# Shaping a nanobody against a ketosteroid isomerase-like protein

The target was the ketosteroid isomerase-like protein of Geodermatophilus tzadiensis.

Target sequence: MGLEQLVVDFFGRVRAGDRVGARALWAPDAVWHITGSHHLTGDHRIDAYLDLLGEWFRDHPDYRGEWVSSQSHGDDFVVVHARTTGGDRPGTATVLLVYRVADGLLQEGWALFADPRYPA

Starting nanobody, numbered sequentially along the chain: QVQLQESGGGLVQAGDSLRLSCAASGRDFIVVLMGWFRQAPGKEREFVAASGIYTSYADSVKGRFTISRNNAKNTVYLQMNSLKPEDTAVYYCVAYTLERNPRTGNNILSEYWGQGTQVTVSS

Structure prediction before any mutation:
């Protein structure tokens, strides 16, 4: 059970629509951070973040995320390079996703968008 | 690359049981999450059950369906008991894997879907 496998399990549950299972992979007080200068930028409690994800995918059925690569760093971080298409813009966009893991749970996460107007 | 092979669907009466299976085959992959979703005519896709770090179920099937997994065979099973007409749908197996990209050497997530198997429950 590697750090990357925990993140893959999370992605799979989000994509499958398993909201309860996705939530259970996160610590109770987990937080997600979104960078940039758009309406989603800021710090989100994990429940709010998962609700935002669900709403986003419902509103943008053409939105696709492609996992380009991932690496574990130290004993407690996973970095994912992802490429996205669809939603409210043409072409592809780059995002780096960083996850902090402790005690077998996702504790904190960051979405670092290369385009500061993304996702809106 | 991974291929999924589903089996076990069919026509049954309300109250009957069915067991679905889905085997993942290929090389140089780790299956992290396997699960099932279903789609009834005229309805959107619905999550049913998943087996990974832990097992989860949709509320509509809890207590009636059991997902289990044989990791040595990369096979997931869905035991469906006390079937109802509302369970009528095409059932799809899905697998999420961690794989090594041979061109770059980096790890990647891949998503694989089965072809679907029809389950029909008559009243």

All structures and binding effects here were computed rather than measured, and they may be mistaken.

## The CDR2 and CDR3 contacts

Introduced into the starting binder in round 1, Tyr54Asn was a setback for predicted binding. In CDR2, Tyr54 had rested against target Arg13, Gly21, Ala24 and Leu25 and hydrogen-bonded to the Gly21 backbone. Asparagine kept only the bond from its own backbone to Arg13, and binder Asn107 lost a backbone bond to target Trp67. Either loss may have mattered in this background. The starting sequence remained the working design.

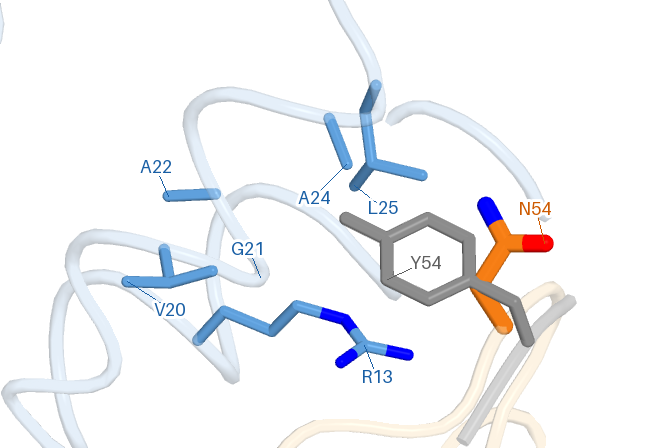
Tyr54Asn near target Arg13, Gly21, Ala24 and Leu25, with the old side chain gray, the new one orange and target residues blue. The close-ups each come from a single predicted structure, whose polar contacts are dashed; a bond that most other predictions lack is treated as absent in the text.

Round 2 paired Ile53Met with Tyr54Lys: modelled binding deteriorated sharply versus the working design. Binder Ile53 had lain against target Leu6, Asp9 and Leu25, with its backbone bonded to Asp9. The variant could not be placed reliably, so the effects of a longer hydrophobic chain and a new charge could not be separated. Both mutations were dropped.

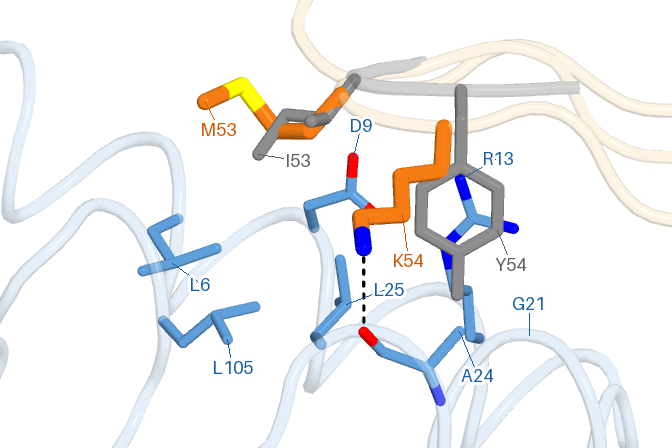
Ile53Met and Tyr54Lys with target Leu6, Asp9, Arg13 and Leu25.

In round 3, Asn107Tyr greatly lowered predicted binding and was rejected. The CDR3 asparagine had hydrogen-bonded to target Glu4 while its backbone bonded to target Trp67 and Ser70. No dependable pose emerged with tyrosine. A rigid ring may be hard to accommodate where the main chains approach so closely.

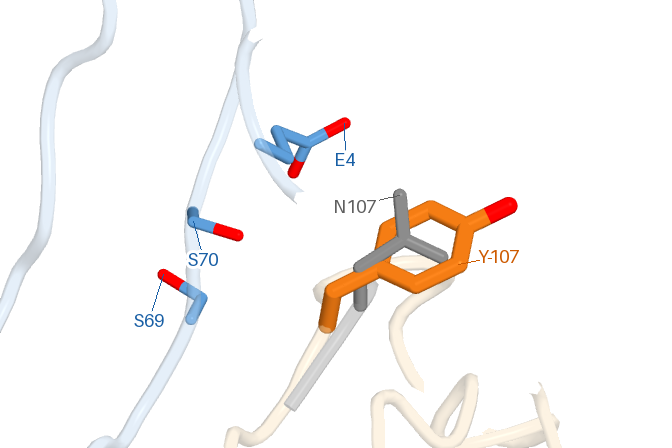
Asn107Tyr laid onto the earlier design's pose, beside target Glu4, Ser69 and Ser70.

The affinity of the round 4 variant, carrying Ile53Tyr and Asn107Lys, was predicted to sink far below that of the working design. The pair altered both the CDR2 contact around target Leu6 and Leu25 and the CDR3 contact at target Glu4. The modelled complex was too uncertain to show which mutation was responsible, and the pair was discarded.

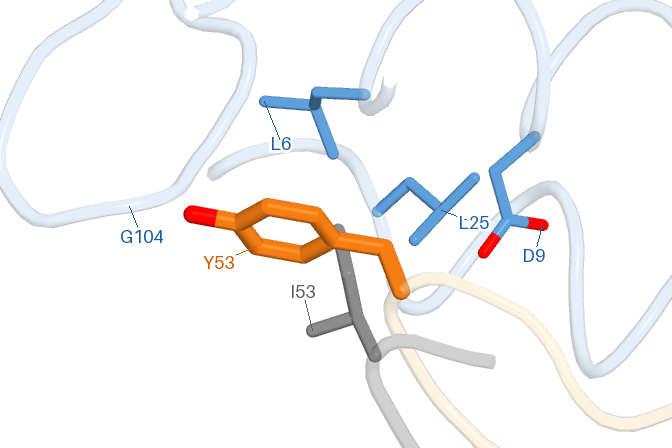
Ile53Tyr among target Leu6, Asp9, Leu25 and Gly104.

Under Glu111Tyr in round 5, the binder's computed affinity moved steeply downward. This CDR3 glutamate had only grazed target Arg15, and the variant had no trustworthy pose, so the contacts did not explain so large an effect. A lost attraction between opposite charges was one possibility. Glu111 was retained.

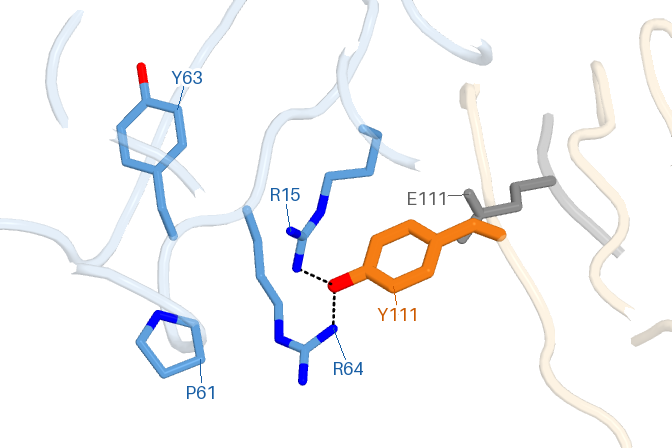
Glu111Tyr with target Arg15, Pro61, Tyr63 and Arg64.

## Along the target's first helix and adjoining loops

Introduced together in round 6, Ser56Thr and Leu109Gln were an improvement for predicted binding. In CDR2, threonine preserved serine's hydrogen bonds to target Arg13 and Asp18, and its extra methyl group may have steadied the hydroxyl. In CDR3, glutamine kept leucine's contacts with target Val8 and Trp67 but gave up Phe11. Neither mutation could be credited alone, and both entered the working design.

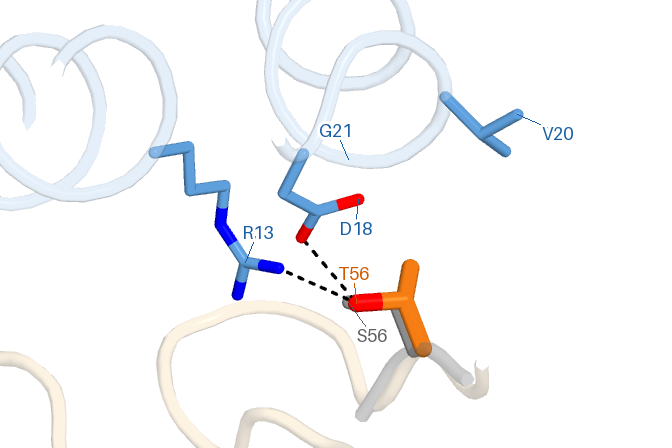
Ser56Thr beside target Arg13, Asp18, Val20 and Gly21.

Round 7 tested Thr56Gln: computed binding deteriorated greatly versus the new working design. Glutamine can form hydrogen bonds, but its amide lies farther from the backbone than the hydroxyl that had served target Arg13 and Asp18. It may have overshot those partners, although no reliable structure was available to confirm this. Threonine stayed.

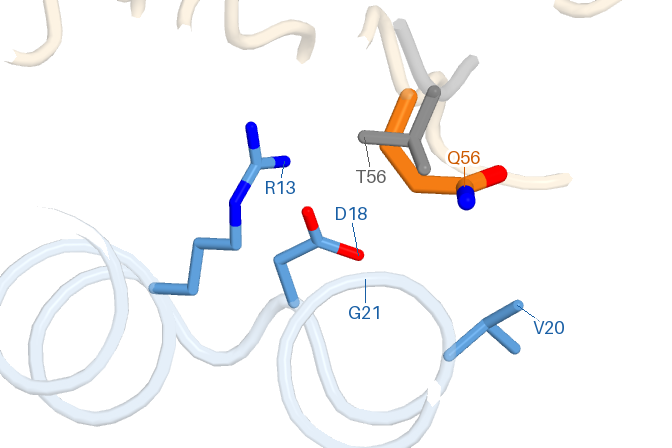
Thr56Gln with target Arg13, Asp18, Val20 and Gly21.

In round 8, Ile53Arg raised predicted binding. The binder's isoleucine had been touching target Met1, Leu6, Asp9 and Leu25. Arginine gave up the packing against Leu6 and Asp9 but kept Met1, Leu25 and the bond from its backbone to Asp9. It also reached target Gly104, lying against this loop residue and hydrogen-bonding to its backbone. A nonpolar stem with a polar tip plausibly suited a hydrophobic patch bordered by accessible main chain. Arg53 was carried forward.

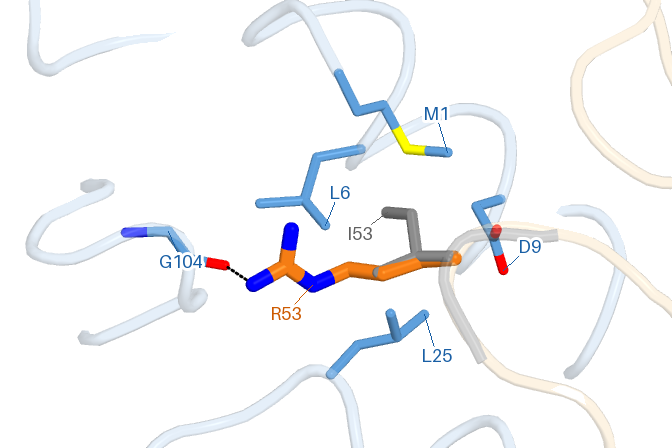
Ile53Arg among target Met1, Leu6, Asp9, Leu25 and Gly104.

With Arg53Asn and Asn107Asp, the round 9 variant's expected affinity sank below that of the working design. Binder Asn53 no longer reached target Met1 or Gly104, while Asp107 kept its backbone bonding but set a negative charge near target Glu4. Elsewhere, binder Tyr54 gained a bond to the backbone of target Ala24, and binder Ile108 lost contact with target Trp67. Shorter reach and charge repulsion could each have contributed, and neither mutation was kept.

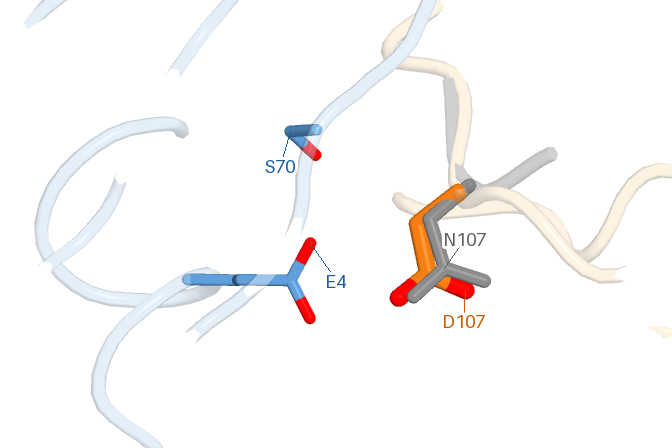
Asn107Asp beside target Glu4 and Ser70.

Under Thr56Ile in round 10, modelled affinity fell a long way, and the mutation was rejected. Isoleucine branches like threonine but has no hydroxyl to offer target Arg13 and Asp18. Its placement was uncertain, but together with round 7 the result suggested that this position needed a side chain both short and polar.

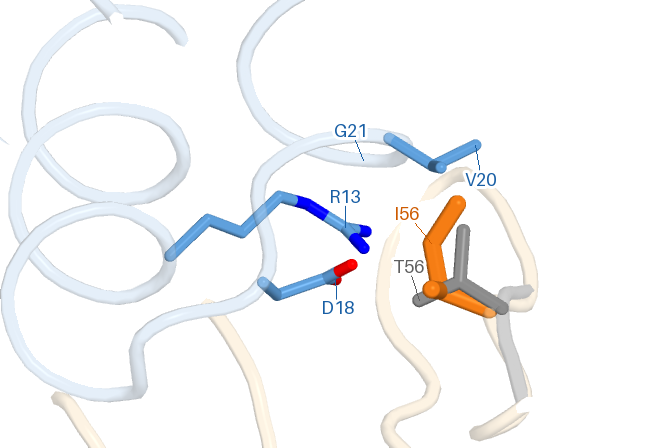
Thr56Ile laid onto the earlier design's pose, near target Arg13 and Asp18.

## CDR1 and its neighbors

Introduced in round 11, Leu33Gly and Arg53Tyr were a large setback for predicted binding. In CDR1, Leu33 had covered target Gly12 and Arg13, whereas glycine made no lasting contact. Binder Tyr53 lay against target Gln5, Leu6 and Asp9 instead of Met1, Leu25 and Gly104. The whole binder shifted: its framework Phe37 met target Gly17 and Asp18, its Tyr54 traded target Ala24 for Leu6, and its Thr56 lost the bond to Asp18. Either the gap or the new ring might have driven the movement, and both mutations were dropped.

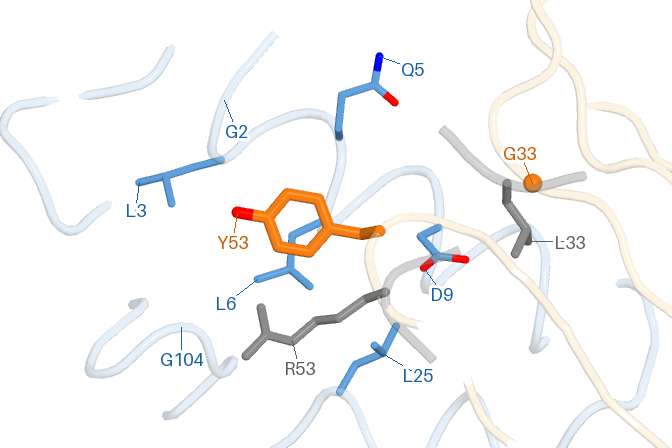
Arg53Tyr and Leu33Gly with target Gln5, Leu6, Asp9, Leu25 and Gly104.

Round 12 combined Val32Phe with Tyr96Lys: predicted binding deteriorated severely versus the working design. Val32 in CDR1 had fitted against target Gln5, Val8 and Asp9, and Tyr96 in CDR3 against Gly12 and Arg15 on the same helix. Phenylalanine may have crowded the helix, or lysine may have repelled Arg15. Without a credible pose the cause remained open, and the pair was set aside.

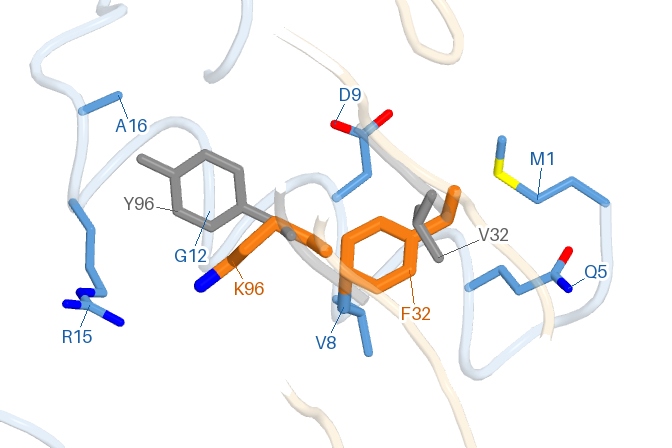
Val32Phe and Tyr96Lys along target Gln5, Val8, Asp9, Gly12 and Arg15.

In round 13, Leu33Lys with Tyr54Ile greatly lowered computed binding. The first put a positive charge where leucine had met target Arg13, and the second replaced the ring beside target Ala24 and Leu25 with a branched chain. The complex could not be modelled with confidence, so neither could be singled out. The working design was unchanged.

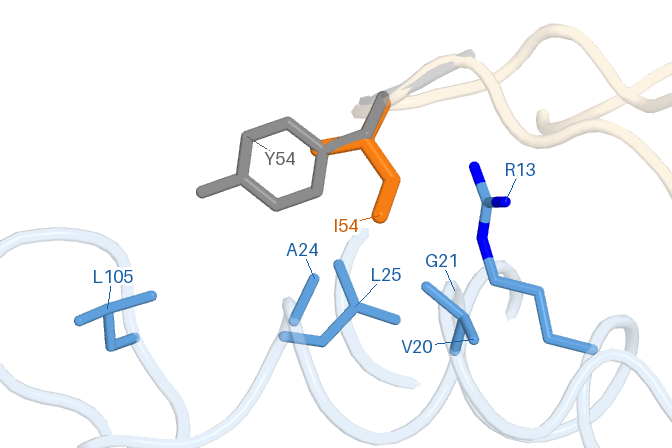
Tyr54Ile laid onto the earlier design's pose, near target Arg13, Gly21, Ala24 and Leu25.

In round 14, the Leu33Glu variant's affinity was predicted to sink far below that of the working design. Although glutamate might have paired with target Arg13, no convincing pose emerged. Target Gly12 has no side chain and leaves a flat stretch of helix, which probably favored a nonpolar cover over a buried charge. This reading also fitted the glycine and lysine variants, and Leu33 stayed.

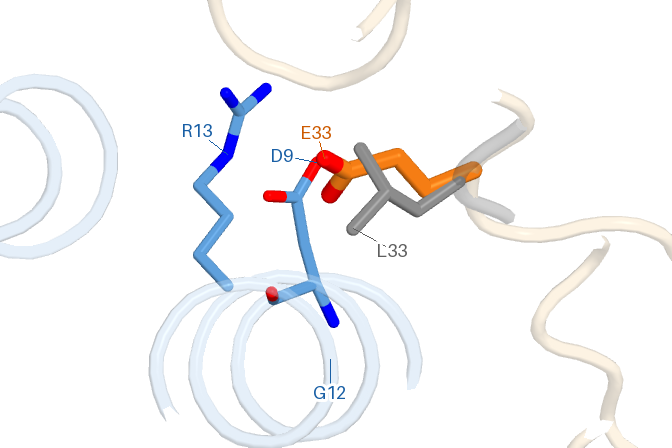
Leu33Glu laid onto the earlier design's pose, beside target Asp9, Gly12 and Arg13.

## The target's second helix and nearby strand

Under Tyr54Phe in round 15, predicted affinity hardly moved. Phenylalanine kept the backbone bond to target Arg13 and the contacts with Ala24 and Leu25, and it added packing against Arg13 and Gly21. The tyrosine hydroxyl therefore seemed dispensable in this design, but with no clear gain, Tyr54 was retained.

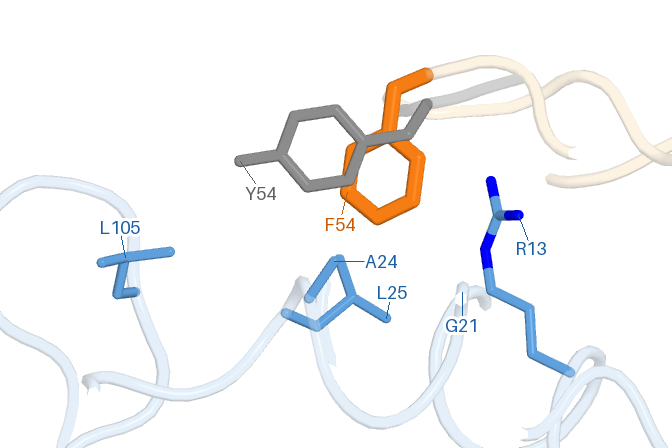
Tyr54Phe with target Arg13, Gly21, Ala24 and Leu25.

Introduced alone in round 16, Asn107Lys was an improvement for modelled binding. Lysine replaced the hydrogen bond to target Glu4 with a salt bridge and kept the main-chain pairing with target Ser70. Its backbone bonded further to Ser70 and no longer to Trp67. Binder Ile108 gained contact with target Val68, while binder Arg53 lost its packing against target Gly104.

Charge complementarity was the likely benefit, consistent with the decline seen when aspartate occupied this position. The result also pointed to Ile53Tyr as the liability in round 4, although the background had since changed. Lys107 joined the working design.

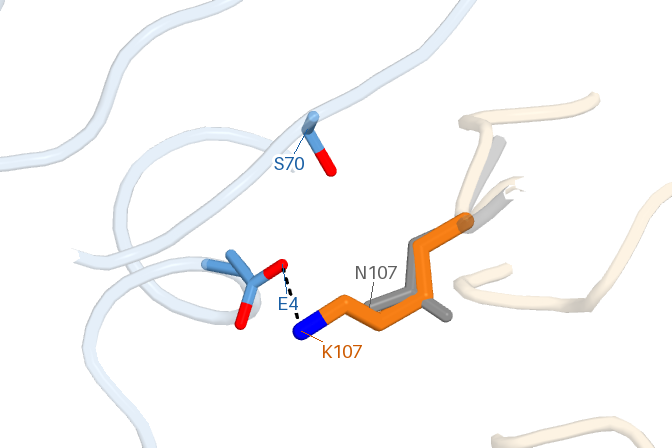
Asn107Lys beside target Glu4 and Ser70.

Round 17 tested Gln109Tyr: predicted binding held about steady versus the working design. The ring kept target Val8 and Trp67 and also reached Phe11 and Gly12. However, binder Tyr96 lost contact with target Arg15, as did binder Ile108 with target Val68. The gains and losses may have cancelled, and Gln109 stayed.

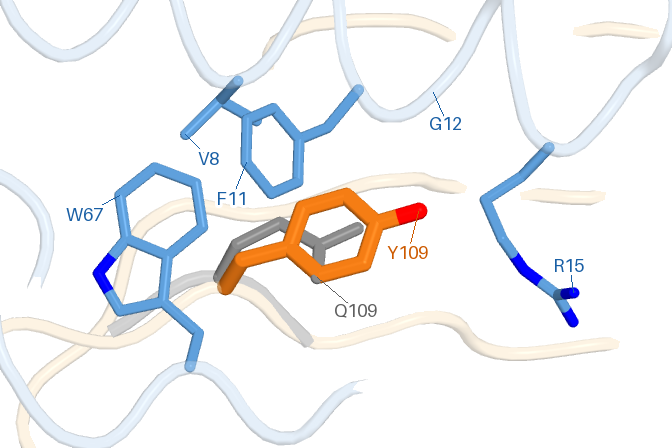
Gln109Tyr among target Val8, Phe11, Gly12, Arg15 and Trp67.

In round 18, Tyr54Asp kept computed binding roughly steady and was not adopted. Aspartate retained the backbone bond to target Arg13 but lost the packing against Ala24 and Leu25, while binder Arg53 gained a bond to the Ala24 backbone. The ring thus appeared unnecessary in this background. The contacts did not clearly explain why asparagine had fared worse in round 1, though the new bond or the intervening mutations may have compensated here.

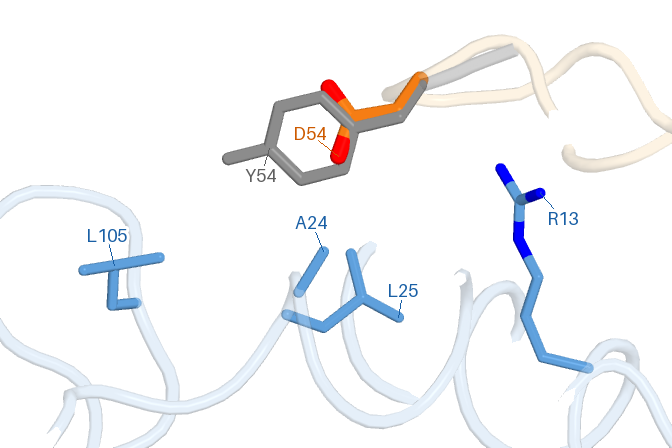
Tyr54Asp with target Arg13, Ala24, Leu25 and Leu105.

## The whole interface

The best design was the working design from round 16, carrying Ile53Arg, Ser56Thr, Asn107Lys and Leu109Gln. Its predicted binding was far better than that of the starting nanobody, and its interface was modelled with confidence.

Final sequence: QVQLQESGGGLVQAGDSLRLSCAASGRDFIVVLMGWFRQAPGKEREFVAASGRYTTYADSVKGRFTISRNNAKNTVYLQMNSLKPEDTAVYYCVAYTLERNPRTGNKIQSEYWGQGTQVTVSS

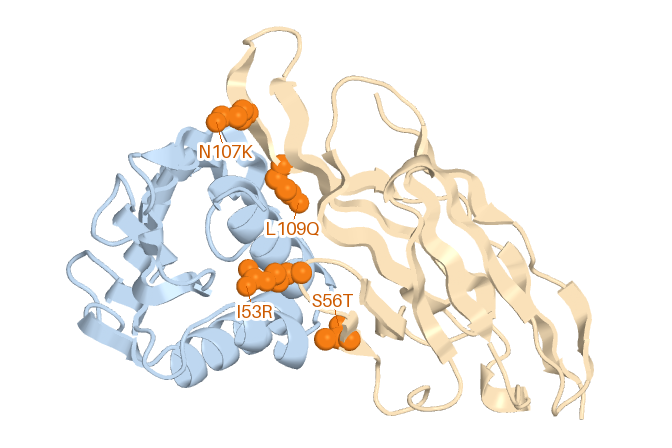
The final complex, with the target pale blue, the binder pale orange and the side chains that differ from the start as orange spheres.

The predictions favored a binder that covered the target's first helix with largely nonpolar side chains and made polar contacts around it. Binder Val32, Leu33, Tyr96 and Leu98 supplied the cover around target Val8 and Gly12, while framework Phe37 and Phe47 met target Ala16 and Asp18. In CDR2, the favored residues were arginine at 53, long enough to reach the backbone of target Gly104, and a small hydroxyl side chain at 56 for target Arg13 and Asp18. In CDR3, they were complementary charges, with Lys107 forming a salt bridge to target Glu4 and Glu111 to target Arg15.

Binder positions 54 and 109 allowed more freedom. Later designs accepted phenylalanine or aspartate at 54, although asparagine had hurt at the start, and glutamine and tyrosine served about equally at 109, where extra contacts brought no predicted gain. The single mutations most clearly disfavored were glutamate at 33, glutamine or isoleucine at 56, and tyrosine at 107 or 111. Tyrosine at 53, aspartate at 107, phenylalanine at 32 and lysine at 96 also looked best avoided, on the weaker evidence of paired mutations.